Biochemist: The target is mannose-6-phosphate isomerase, or one domain of it: MKNDNFRTALWTGKFLQLTLMSIEDEIGVEMHPNLDQFIRLEQGEGIIMMGDSRDNLNFRRKVRDAYAIIIPAGIWHNLINTGREPIKLYSIYAPPQHPWGTVHETREDAEENH

The starting antibody Fv, numbered sequentially along each chain: VH: EVQLVESGGGLVQPGGSLRLSCAASGFTFDDVNMNWVRQAPGKGLEWVSYINDSGGSTYYADSVKGRFTISRDNAKNSLYLQMNSLRAEDTAVYYCARELWDFDDDKFGTGFAYWGQGTLVTVSS VL: DIVMTQSPLSLPVTPGEPASISCRSSQSVLRGNYFNFFDWYLQKPGQSPQLLIYLGSNRFSGVPDRFSGSGSGTDFTLKISRVEAEDVGVYYCMQYLSGYTFGQGTRLEIK

Co-folded model of the target and the binder:
């Protein structure tokens, strides 16, 4: 599945949502209080950061294609692209986070629409 | 020990073709991204081309786009550079280079952590 | 295109004295407010280049602690606390935030 948008909500159900992402620089610091998030990298390399607050992302691990990441509800996180090419990933939110059919072409679009 | 050994250099006329090879050992080749970097005699370093670990993505310097093709064979631990339509300005020592990614520590980056000894390409009438 | 400018281009040094090499990029090479996509390399006479410093300030394996890198964004400095005869060669900075671009090189020589 090809995707060049920052985020494309590919499928949305009652209990989970599948999104595709293409990350040029970073996802951006965020936290989801009422859902867990799964991420699988399909291309690229980066650093996943997690922590108890927006300003304290002290858990840091490098990740690359074929790695999986679990982000529990309530955990602040960011994914930084540290490689030459865009990170391509898919993410599953449980339960859904974004409106059905969401497309954010850029990170700036996603920040405006939250 | 990480080892990278280039071969395939030589003397070629303008407009000719040459295929460079880089044999890799001492690491898991299909886990890392690879590059070609060249150095004209008496000159500085110039990046030539990049290929990611699977071979699914490639990038080229503008000076070689359309003439050079980077490829890899992960089963043979080998990196290649097919050079077509060669010009005098392509005369250089060509290095293969491995990124700084190490699964066993916190080192990362797509800079050039390990270099081969280079192979000389001379494009001359 | 990000242009990398080194200073000085030639650096004669007395053994045992410190040396300092500067590199300036035309644009910031800082990713995500966390990582400088910036390296220092040394090419000794007759040898392939070798990585000295990665991500602006980290010494690569086997690099003596007399080498240190500092700076962020657009301005970077490589320092050698006490130059030894084996440090002779050409030093290159390189950015990889956008493509790969080397500086023009600084030739360090013993005077």

How does it sit?

Structural biologist: All structures and outcomes here are computed predictions, not measurements. VH CDR3 lies across target Lys62, Arg64 and Tyr67, while VH CDR2 meets Arg84 and Glu85. VL CDR1 covers a largely hydrophobic patch of target Ile47, Met49, Ile80 and Thr82.

Biochemist: The first trial changes VH Asp53 to Lys, VL Phe37 to His and VL Gly99 to Gln. What happens?

Structural biologist: It scores below the parent sequence. Lys53 replaces a like-charge pairing with a salt bridge to target Asp65, but sits near positive Arg64. His37 still touches target Thr82, Gln99 only grazes Arg84, and VL Phe35 loses target Met49. No single edit can be blamed.

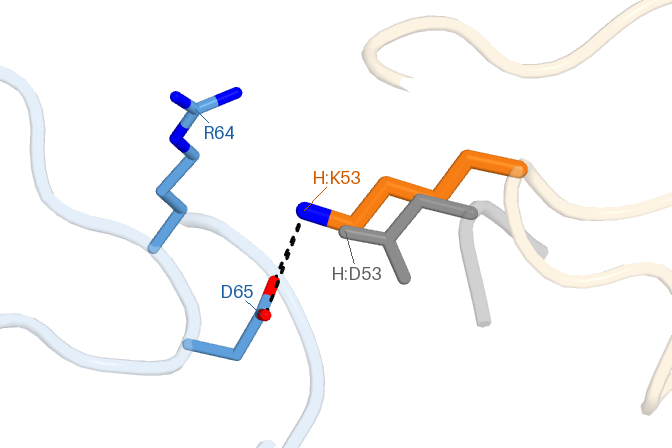
VH Asp53 to Lys beside target Arg64 and Asp65, with the old side chain gray, the new one orange and target residues blue. Only one of the repeated predictions is pictured each time, with dashes for its possible hydrogen bonds; only those that persist from model to model count as bonds in the text.

Biochemist: And VH Ser57 to Arg?

Structural biologist: Computed binding goes down. Serine hydrogen-bonds to target Glu85; arginine forms a salt bridge there and reaches Gln43. However, VL Phe35 loses target Met49, which may outweigh those gains.

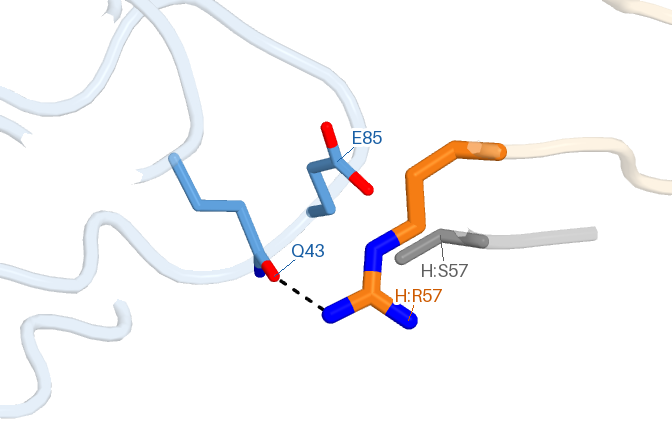
VH Ser57 to Arg, with target Gln43 and Glu85.

Biochemist: What about VH Tyr50 to Gly, VL Arg31 to Gln and VL Tyr100 to Trp?

Structural biologist: Predicted affinity is far lower, and the complex cannot be placed reliably. Both tyrosines originally rest against target Arg84, while Arg31 meets Asp25, Ile80 and the Asn81 backbone. Disturbing these supports together may be too much.

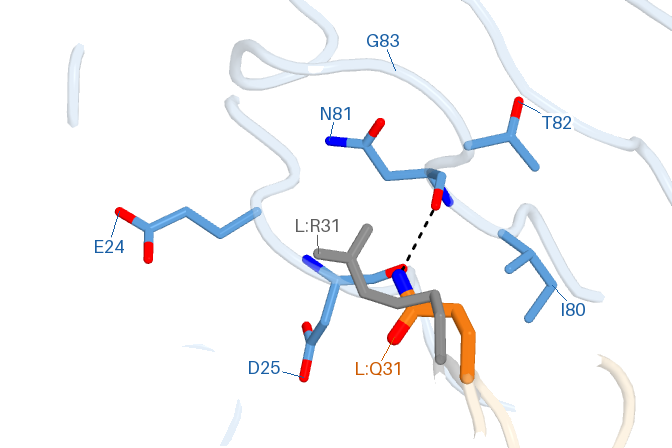
VL Arg31 to Gln, with target Asp25, Ile80 and Asn81.

Biochemist: VH Thr110 to Leu?

Structural biologist: The prediction is essentially level. Leucine extends threonine's contact with target Gly83 to Arg84, which gains hydrogen bonds from the VL backbone. VH Trp101 loses target Val63, perhaps offsetting that. The parent sequence stays.

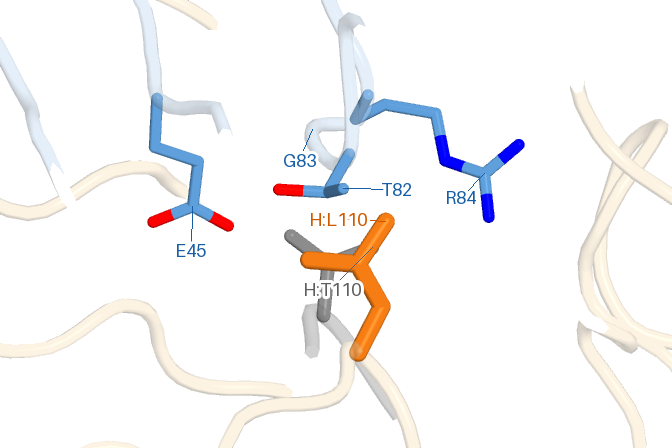
VH Thr110 to Leu, with target Gly83 and Arg84.

Biochemist: How about VH Asp53 to Tyr, VH Thr110 to Asn and VL Arg31 to Lys?

Structural biologist: Computed binding hardly moves, so none is kept. Tyr53 lies against target Arg64 and hydrogen-bonds to Asp65, and Lys31 adds a salt bridge to Asp25. Asn110 gives up target Gly83, and VH Trp101 loses Glu45 and Val63. Gains and losses may cancel.

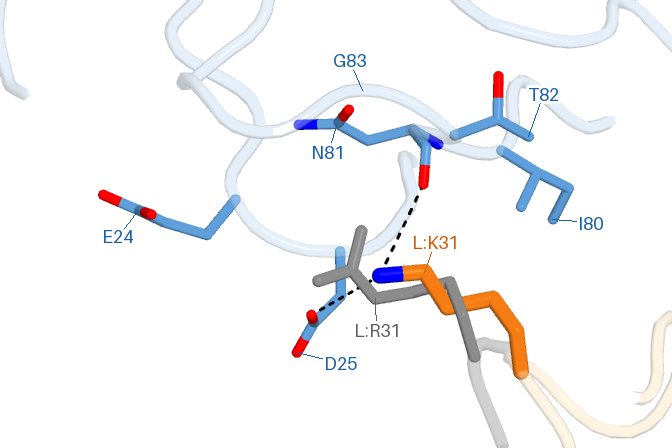
VL Arg31 to Lys, with target Asp25, Ile80 and Asn81.

Biochemist: Next, VH Asp31 to Asn, VH Tyr50 to Phe and VL Phe35 to Tyr?

Structural biologist: That comes out behind in the prediction. Asn31 keeps the backbone hydrogen bond to target Arg64, and Phe50 stays against Arg84. Tyr35 holds target Ile47 and Met49 but loses Ile80 and Thr82. Its hydroxyl may suit this greasy patch poorly, though that edit isn't isolated.

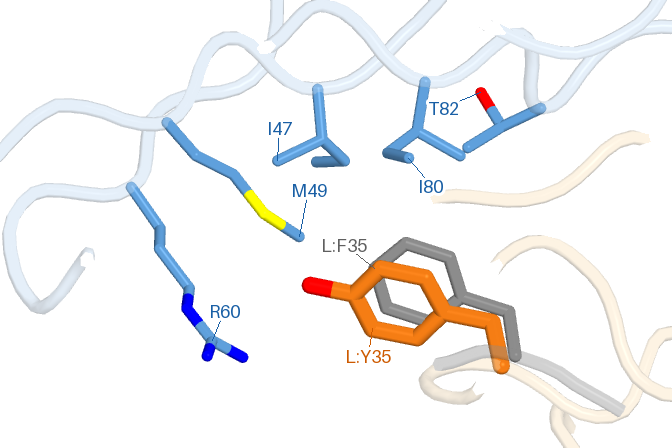
VL Phe35 to Tyr, with target Ile47, Met49, Ile80 and Thr82.

Biochemist: What of VH Asp53 to Arg, VL Gly32 to Ala and VL Gly99 to Ser?

Structural biologist: Predicted affinity increases, and this becomes the parent sequence. Arg53 forms a salt bridge with target Asp65 and lies against Arg64 despite their like charges. Alanine's methyl settles against target Glu26 and Ile80, while Ser99 only brushes Arg84. VH Asp31 also gains a salt bridge to target Arg64. The credit belongs to the set.

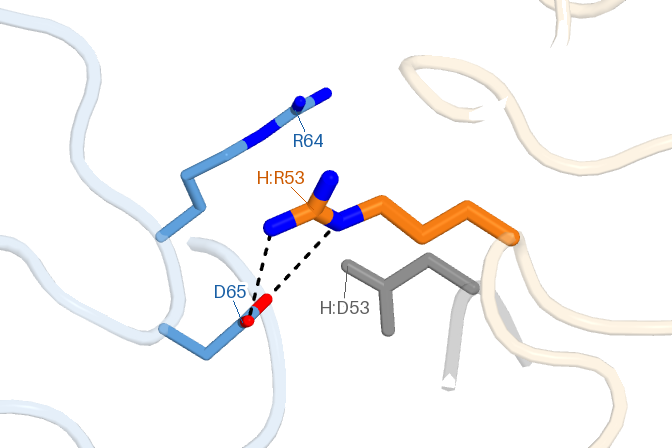
VH Asp53 to Arg, with target Arg64 and Asp65.

Biochemist: VH Asp102 to Leu?

Structural biologist: Predicted affinity decreases. Asp102 makes a backbone hydrogen bond to target Lys62, whereas leucine has no stable contact, and VH Phe103 loses target Tyr67. Aspartate may help hold the loop's shape.

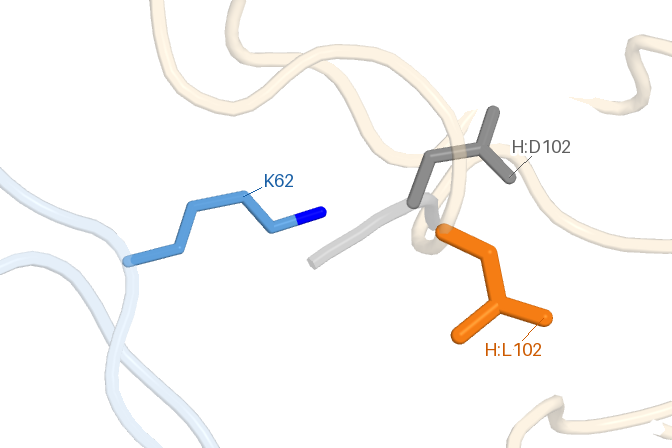
VH Asp102 to Leu, with target Lys62.

Biochemist: And in VH, Tyr50 to Phe, Phe103 to Tyr and Asp105 to Trp?

Structural biologist: The combination scores below the parent sequence. Phe50 keeps target Arg84, but Tyr103 leaves Tyr67. Trp105 trades a salt bridge with target Lys62 for contact with Arg60. Losing that charge pair plausibly contributes.

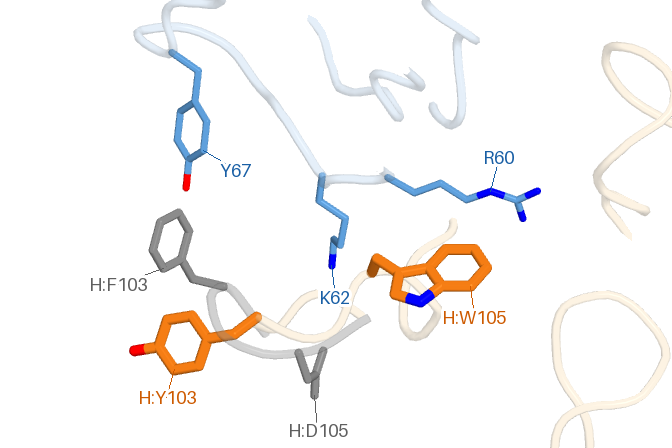
VH Phe103 to Tyr and Asp105 to Trp, with target Arg60, Lys62 and Tyr67.

Biochemist: What does VH Thr110 to Leu do on this parent sequence?

Structural biologist: It comes out ahead in the prediction and is carried forward. Both side chains contact target Gly83 and Arg84, though leucine may fill the space better. VH Asn33 gains a hydrogen bond to target Glu45, and the VL Ser99 backbone one to Arg84. The same edit was neutral earlier, so its value seems to depend on its surroundings.

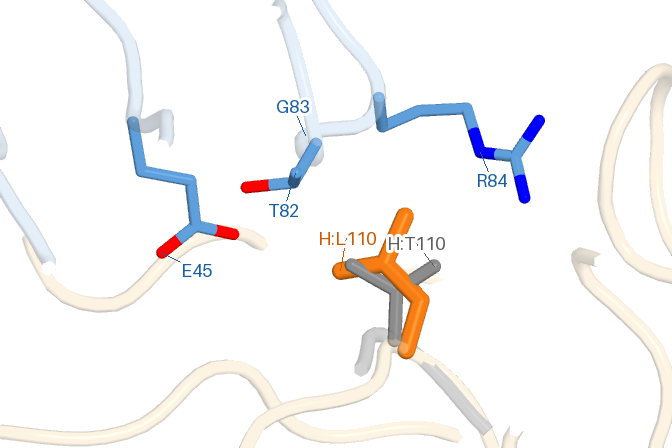
VH Thr110 to Leu, with target Glu45, Gly83 and Arg84.

Biochemist: Then, in VH, Asn33 to His, Arg53 to Lys and Glu99 to Asp?

Structural biologist: Computed binding goes up, and all three enter the parent sequence. His33 keeps the hydrogen bond to target Glu45, and Lys53 the salt bridge to Asp65. The shorter Asp99 no longer crowds target Glu45 with negative charge. That relief is a plausible cause, but isn't tested alone.

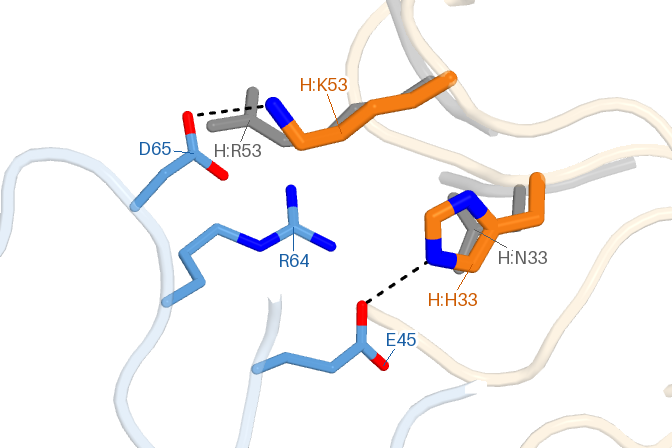
VH Arg53 to Lys and Asn33 to His, with target Glu45, Arg64 and Asp65.

Biochemist: VH Ser57 to Gly, VH Phe103 to Gly and VL Phe35 to Leu?

Structural biologist: This falls far behind in the prediction. Gly57 loses the hydrogen bond to target Glu85, Gly103 leaves Arg64 and Tyr67, and Leu35 only skims Ile47 and Ile80. The salt bridge from VH Asp105 to target Lys62 also goes. Trimming side chains appears to loosen several regions at once.

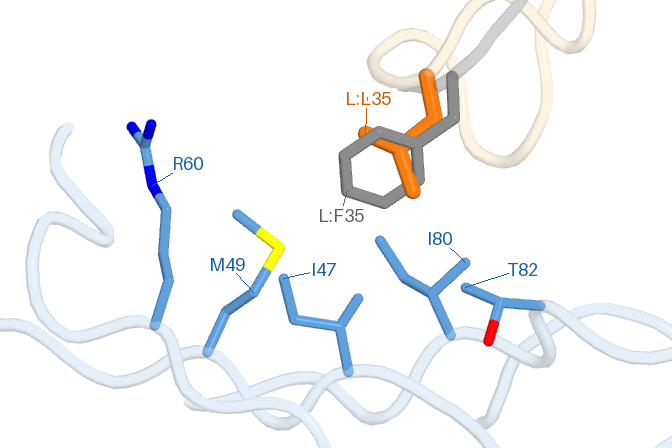
VL Phe35 to Leu, with target Ile47, Ile80 and Thr82.

Biochemist: VL Tyr96 to His?

Structural biologist: Predicted affinity drops sharply. Either residue makes a backbone hydrogen bond to target Arg84, so that contact doesn't explain it. Elsewhere, VH Lys53 and Trp101 no longer rest against target Arg64, and VH Asp31 swaps its backbone bond there for a salt bridge. Tyrosine may support the overall binding geometry.

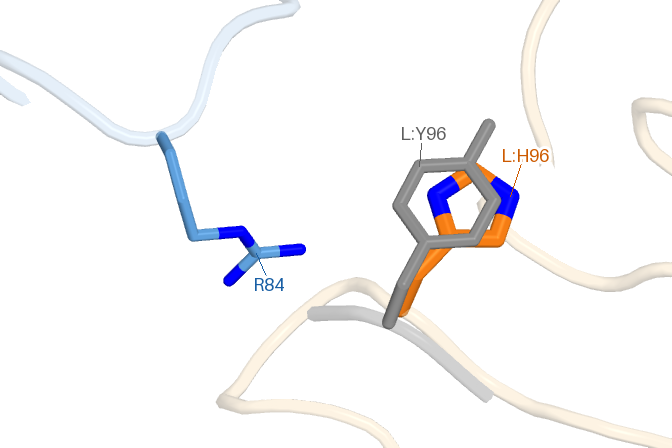
VL Tyr96 to His, with target Arg84.

Biochemist: And VH Phe103 to Val?

Structural biologist: It scores about even with the parent sequence, which stays. Phenylalanine lies against target Arg64 and Tyr67, while valine just grazes Tyr67, suggesting those ring contacts contribute little.

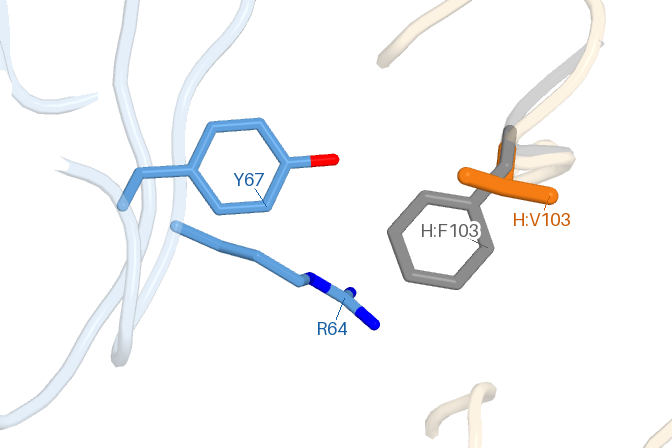
VH Phe103 to Val, with target Arg64 and Tyr67.

Biochemist: Which design is best overall?

Structural biologist: The one carrying VH His33, Lys53, Asp99 and Leu110 with VL Ala32 and Ser99. It scores far above the start, with a confidently predicted interface.

Its sequence: VH: EVQLVESGGGLVQPGGSLRLSCAASGFTFDDVHMNWVRQAPGKGLEWVSYINKSGGSTYYADSVKGRFTISRDNAKNSLYLQMNSLRAEDTAVYYCARDLWDFDDDKFGLGFAYWGQGTLVTVSS VL: DIVMTQSPLSLPVTPGEPASISCRSSQSVLRANYFNFFDWYLQKPGQSPQLLIYLGSNRFSGVPDRFSGSGSGTDFTLKISRVEAEDVGVYYCMQYLSSYTFGQGTRLEIK

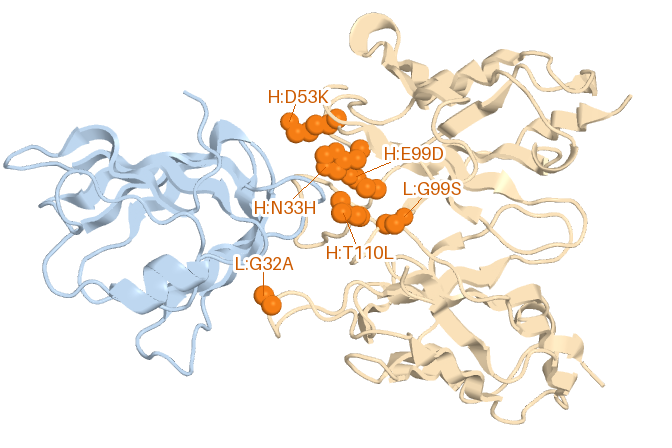
The final complex, target pale blue and binder pale orange, with changed side chains as orange spheres.

Biochemist: So what does this target want?

Structural biologist: The predictions favor complementary charges: aspartates at VH 102 and 105 near target Lys62, a positive VH 53 facing Asp65, and a hydrogen-bonding VH 33 with a short VH 99 near Glu45. They favor VL Phe35 and Ala32 around target Ile80, and VH Tyr50, VH Leu110 and VL Tyr100 around Arg84. Many of these preferences rest on grouped edits.

Among single edits, the predictions argue against arginine for VH Ser57, leucine for VH Asp102 and especially histidine for VL Tyr96, while VH 103 tolerates valine. A new salt bridge alone doesn't ensure higher predicted affinity.